Nanobody variants against a bacterial BIG2 domain-containing protein

Target, a bacterial BIG2 domain-containing protein (possibly one domain of it): MNYQDLGFYYWDVFPKKIKVTRSWWSMSVPLSIRGTPKGELQYETADSSIAWVDWEGRVRLGWRTGATIIMVYDSPSRDSIRYVEIEVIEEYGGGYGEPS

Starting nanobody, numbered sequentially along the chain: EVQLVESGGGVVQPGGSLRLSCAASGFTISDVETYWYRQAAGIERELIASIAPEGGTDYVDSVKGRFTISRDNSENTMYLQMNSLRAEDTGLYYCASYLPPPGTNRGYYPYWGQGTLVTVSS

This is the structural model for those sequences.
């Protein structure tokens, strides 16, 4: 049996978990794709106010702390999905304009 | 068509003030996070301030307490009030936002203005 004829391709996304502080608000974290995705990658974040994905496939920080999940699909049909967990925490108890 | 247009740059003495504007068209500025960047000669573009859809703001340490980002939703315009200016604040100031590209779900795409020049010199 030819797995390519059945549409089976091995692919994955890394890292699986990201933990960053809000002091890194201007940074981005690249996502590494391994294997052979079926088509154009699609990205969705459960809460984009915490984190989102830019056009280069990099995870960017939003304006809120918290935890969310990035969903990565290997094609527009969305039949194959991988998850990246991200947690954004406050360092020092600081926030928008609030001293700790 | 998405456009961002900066204005308000100029020449000012150290300790002086300037107010920059960023007029947005093609999208609603309060729906997304919007940023100010600056670029000094020979240096990579630096993120210096952000304002969230809900109004929360953030700043790089070097401008905190001196610069204030704000937004007028009725004019679809973002501002940067720059006080206590220093020579190291000299540079080209850009506004930016990241928006989903039309017709795809491939991640957020950056849109930049052309920049406005700020010169702090005696």
């Amino acid at each position: 049996m030819n797995y390519q004829d059945l549409g089976f391709y091995y692919w994955d996304v890394f890292p699986k978990k990201i933990k960053v502080t809000r002091s890194w608000w201007s940074m981005s974290v690249p996502l590494s794709i391994r294997g052979t995705p079926k088509g154009e990658l699609q990205y969705e974040t459960a809460d984009s106010s915490i984190a989102w994905v830019d056009w280069e496939g990099r995870v960017r920080l939003g304006w809120r702390t918290g935890a969310t999940i990035i969903m990565v699909y290997d094609s527009p049909s969305r039949d194959s999905i991988r998850y990246v967990e991200i947690e954004v925490i406050e360092e020092y108890g600081g926030g928008y304009g609030e001293p700790s | 068509e998405v456009q961002l247009v900066e204005s308000g740059g100029g020449v000012v003495q150290p300790g002086g003030s300037l107010r920059l504007s960023c007029a947005a068209s093609g999208f609603t500025i309060s729906d997304v996070e919007t940023y100010w960047y600056r670029q000094a000669a020979g240096i990579e573009r630096e993120l210096i301030a952000s304002i969230a859809p809900e109004g929360g703001t953030d700043y790089v340490d070097s401008v905190k307490g001196r610069f204030t980002i704000s937004r007028d939703n009725s004019e679809n315009t973002m501002y940067l009030q720059m006080n206590s200016l220093r020579a190291e604040d000299t540079g080209l100031y850009y506004c930016a936002s990241y928006l989903p590209p039309p017709g795809t779900n491939r991640g957020y795409y950056p849109y930049w203005g052309q920049g406005t020049l700020v010169t702090v010199s005696s």

All structures and binding outcomes here were computed, and none was tested by experiment.

Given Tyr108Leu, the binder was predicted to bind the target worse. Tyr108, in CDR3, had rested against target Trp52 and made backbone-to-backbone hydrogen bonds with target Val53 and Trp55. The leucine design could not be placed reliably, so a need for the aromatic ring was only an inference. The starting sequence remained the working design.

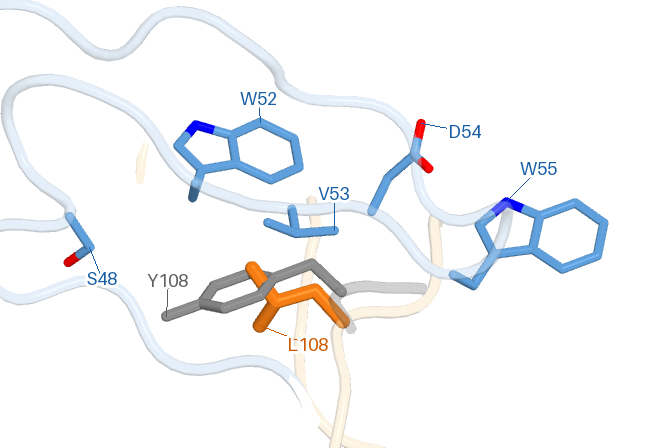
Tyr108Leu laid onto the earlier pose, with the old side chain gray, the new one orange, and target Trp52, Val53 and Trp55 blue. In every panel, a dashed line is a polar contact in that particular model; the text follows the consensus of the predictions, so the two can differ.

Asp58Asn counted as a predicted upgrade to binding. This CDR2 residue gave up its charge and its salt bridge to target Arg22 but stayed against target Trp25, while binder Glu33 eased away from target Trp63. A neutral amide may have suited the face of Trp25 better than a carboxylate. The mutation was carried forward.

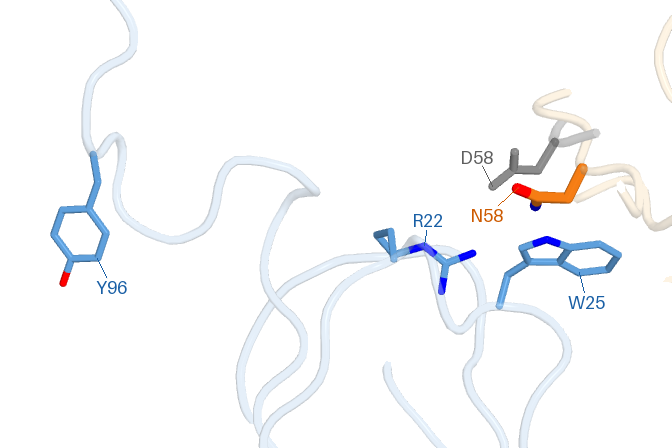
Asp58Asn with target Arg22, Trp25 and Tyr96.

Introduced together, Asp31Phe/Tyr108Gln gave a severely compromised predicted affinity. Asp31, in CDR1, had only grazed target Trp63, whereas Tyr108 had by now added a hydrogen bond to target Ser48. No dependable pose emerged, and the two effects could not be separated. Both mutations were dropped.

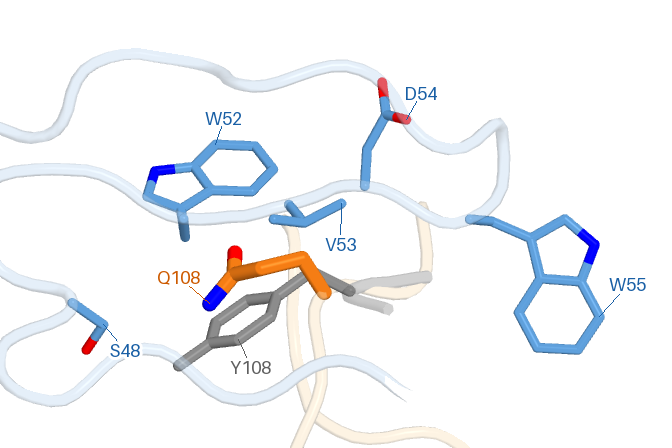
Tyr108Gln laid onto the earlier pose, with target Ser48, Trp52 and Trp55.

The short version for Glu33Leu: far better predicted binding. In CDR1, glutamate had merely brushed target Leu61, Gly62 and Trp63, while leucine settled against Gly62 and Trp63. A nonpolar side chain probably covered this patch without the cost of stripping water from a charge. Although Tyr108 lost its hydrogen bond to target Ser48, this became the working design.

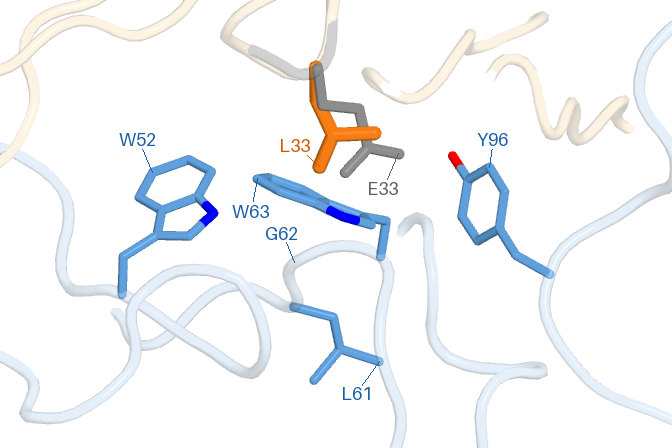
Glu33Leu with target Leu61, Gly62 and Trp63.

With Tyr98Ser made, modelled binding was badly compromised. Tyr98, in CDR3, had lain against target Trp52, Asp54 and Arg60 and hydrogen-bonded to that arginine. Serine kept a hydroxyl but was presumably too short to span those residues; its model gave no trustworthy pose to check. Tyrosine stayed.

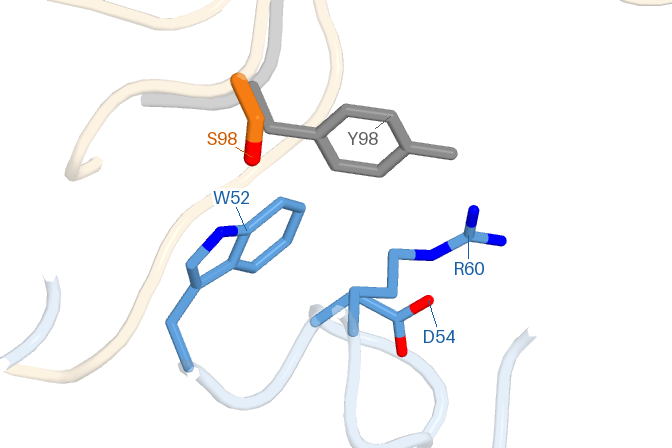
Tyr98Ser laid onto the earlier pose, with target Trp52, Asp54 and Arg60.

Given Thr104Ser, the binder was expected to bind about the same. This CDR3 threonine had only skimmed target Gln42, and serine made no lasting contact, so the lost methyl group apparently mattered little. The working design kept threonine.

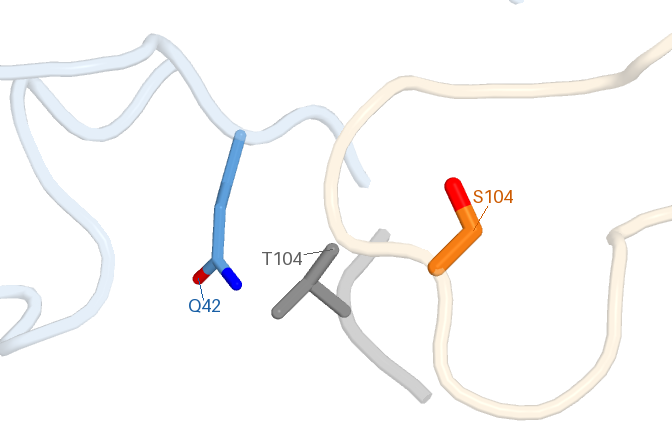
Thr104Ser with target Gln42.

Thr34Met/Glu54Asp amounted to an upgrade in computed binding. Position 34, in CDR1, had no consistent target contact before or after. In CDR2, Glu54 had leaned on target Trp63 and hydrogen-bonded to it, and the shorter aspartate kept only the packing. These contacts did not explain the gain, and neither mutation could be credited alone. Both entered the working design.

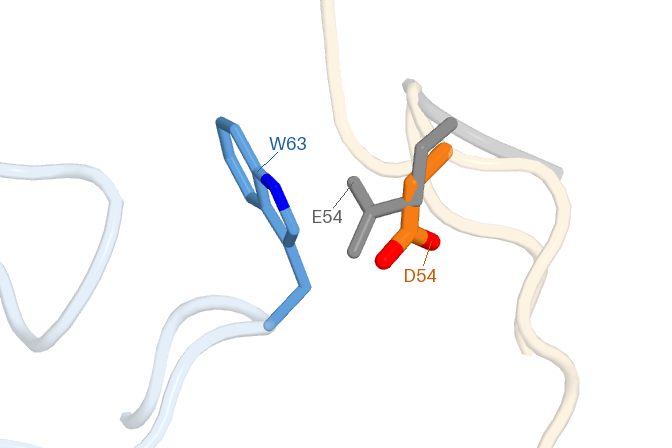
Glu54Asp with target Trp63.

Introduced into the binder, Ser50Ile/Arg106Lys lowered the predicted affinity. At position 50 in CDR2, isoleucine met target Trp25 as serine had. In CDR3, lysine kept arginine's contact with target Glu40 and added a salt bridge to it. Extra bulk beside Trp25 may have outweighed that bridge, though the pair left this unresolved. Neither was kept.

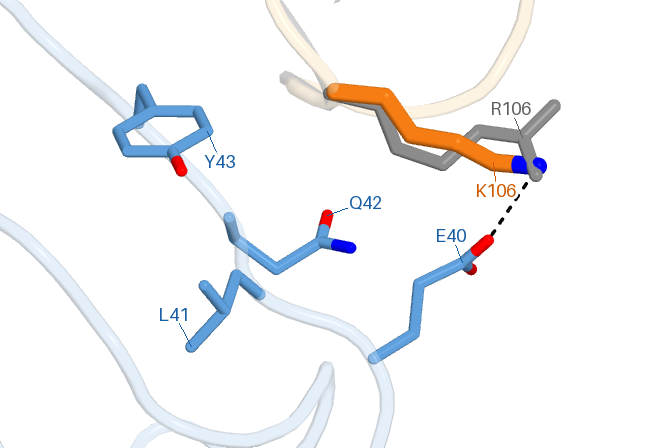
Arg106Lys with target Glu40, Leu41, Gln42 and Tyr43.

In short, Ser50Leu meant worse modelled binding. Leucine still touched target Trp25, and binder Asn105 gained a hydrogen bond to target Glu44, so no lost contact explained the decline. As the isoleucine design had hinted, this spot possibly suited a small polar residue better than a larger hydrophobic one. Ser50 stayed.

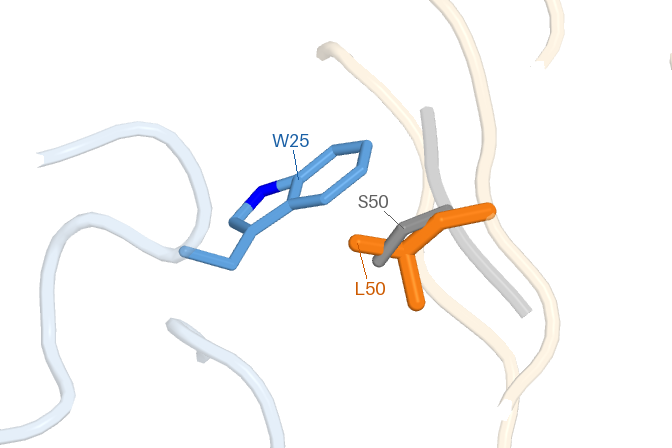
Ser50Leu with target Trp25.

With Arg106Ala made, predicted binding was essentially untouched. Arginine had lain against target Glu40, whereas alanine made only glancing contacts with it and with target Leu41, Gln42, Tyr43, Asp54 and Trp55. The long, charged side chain seemed dispensable, but the working design was left unchanged.

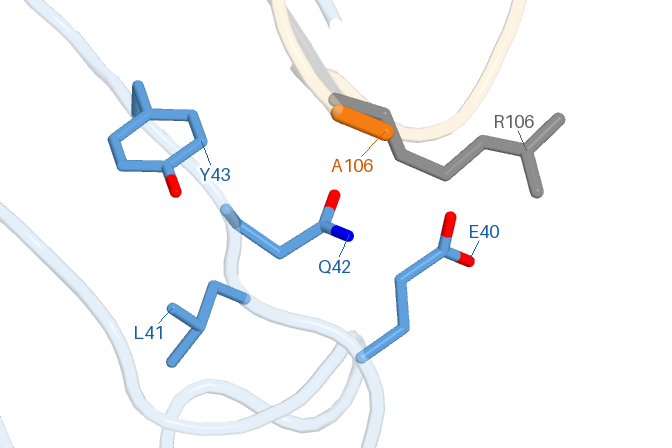
Arg106Ala with target Glu40, Leu41, Gln42 and Tyr43.

Given Tyr108Glu, the binder was predicted to bind worse. Glutamate preserved the contact with target Trp52 and the backbone bonds to target Val53 and Trp55, but lacked the hydrogen bond to target Ser48 that tyrosine had regained in the working design. A carboxylate was probably also a poorer partner for tryptophan than an aromatic ring. The mutation was discarded.

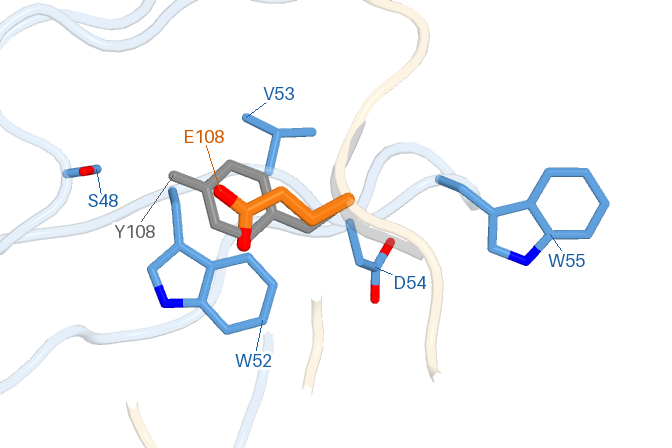
Tyr108Glu with target Ser48, Trp52, Val53 and Trp55.

Arg106Asn read as a roughly neutral mutation for predicted binding. Packing against target Glu40 gave way to a hydrogen bond with the same residue. Like alanine, asparagine suggested that positive charge was not needed here, despite the acidic neighbour. Arg106 was retained.

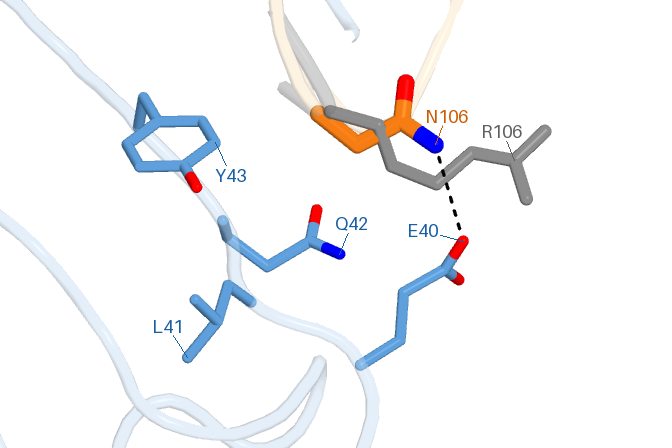
Arg106Asn with target Glu40, Leu41, Gln42 and Tyr43.

Once introduced, Leu33Phe gave a much poorer computed affinity. Phenylalanine contacted target Gly62 and Trp63 just as leucine had, so the contacts alone did not account for the drop. The larger, rigid ring may have fitted this patch less comfortably than a branched aliphatic chain. Leucine stayed.

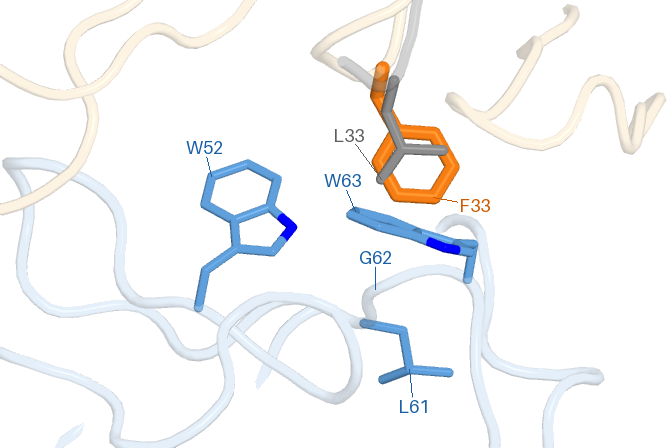
Leu33Phe with target Leu61, Gly62 and Trp63.

The short version for Tyr108Lys: far worse predicted binding. Tyrosine had engaged target Ser48, Trp52, Val53 and Trp55, whereas the lysine design found no convincing placement. A flexible, charged chain presumably could not stand in for the ring and its hydroxyl. It was not carried forward.

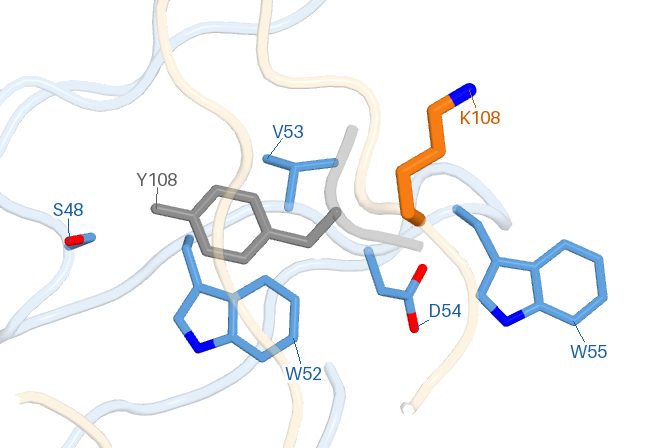
Tyr108Lys laid onto the earlier pose, with target Ser48, Trp52 and Trp55.

When Tyr108Ile was made, expected binding was heavily compromised. Isoleucine still met target Trp52 and held the backbone bonds to target Val53 and Trp55, but lost the hydrogen bond to target Ser48. Glutamate had lost that bond too at a smaller cost, so shape probably mattered as well, and hydrophobicity alone seemed insufficient. Tyr108 remained.

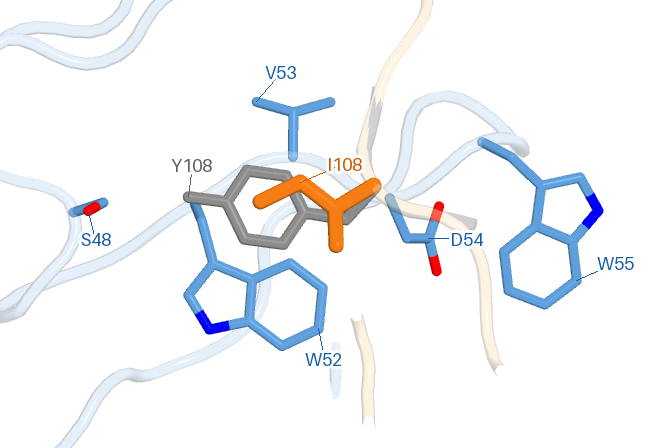
Tyr108Ile with target Ser48, Trp52, Val53 and Trp55.

Given Leu33Glu, the binder was predicted to bind worse. Restoring glutamate traded close packing on target Gly62 and Trp63 for faint contact with them and with target Leu61, and binder Asp54 also lost its hold on Trp63. This supported a preference for a medium-sized nonpolar residue, and Leu33 was kept.

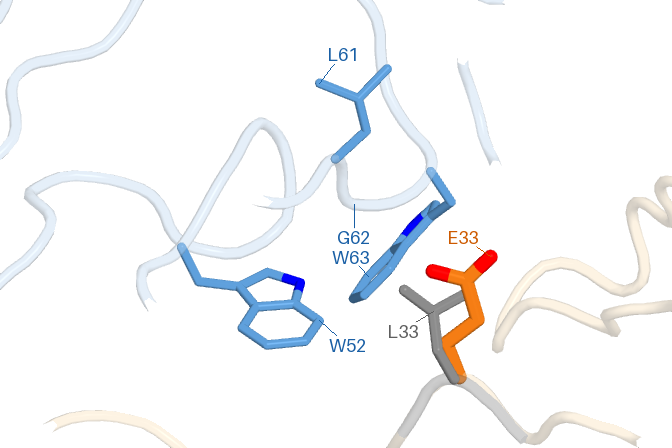
Leu33Glu with target Leu61, Gly62 and Trp63.

The best design overall carried Glu33Leu/Thr34Met/Glu54Asp/Asp58Asn. It was predicted to bind far better than the start, with a confidently modelled interface.

Final sequence: EVQLVESGGGVVQPGGSLRLSCAASGFTISDVLMYWYRQAAGIERELIASIAPDGGTNYVDSVKGRFTISRDNSENTMYLQMNSLRAEDTGLYYCASYLPPPGTNRGYYPYWGQGTLVTVSS

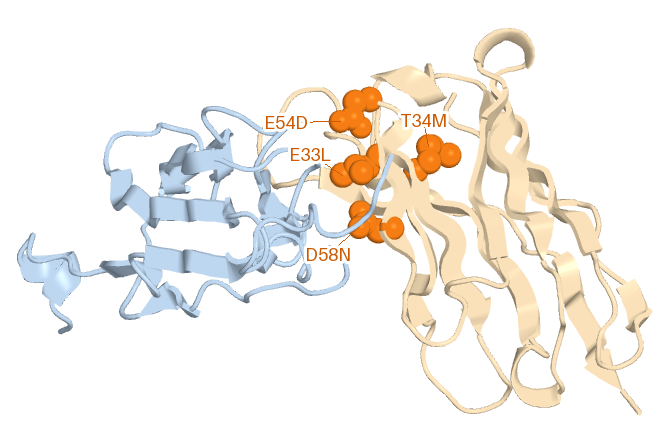
The final complex, with the target pale blue, the binder pale orange and the side chains that differ from the start as orange spheres.

The predictions favored a binder that covered this target's tryptophans with well-fitted side chains. Two CDR3 tyrosines appeared central: Tyr98 against target Trp52, Asp54 and Arg60, and Tyr108 against target Trp52, with its backbone paired to Val53 and Trp55. Beside target Gly62 and Trp63, binder position 33 did best with leucine. Beside target Trp25, the preferred binder residues were a small serine at 50 and a neutral asparagine at 58. Binder Met34 and Asp54 were supported only as a pair.

Other binder contacts went untested: Leu47 and Val60 on target Trp25, Ala52 and Pro53 on target Trp63, Tyr109 and Pro110 on target Trp55, and Asn105 along the backbone of target Tyr43. Position 104 tolerated serine, and position 106 tolerated alanine or asparagine. The predictions argued against replacing Tyr98 or Tyr108, placing glutamate or phenylalanine at 33, or putting a bulky aliphatic residue at 50. They also gave little reason to chase salt bridges with target Arg22 or Glu40.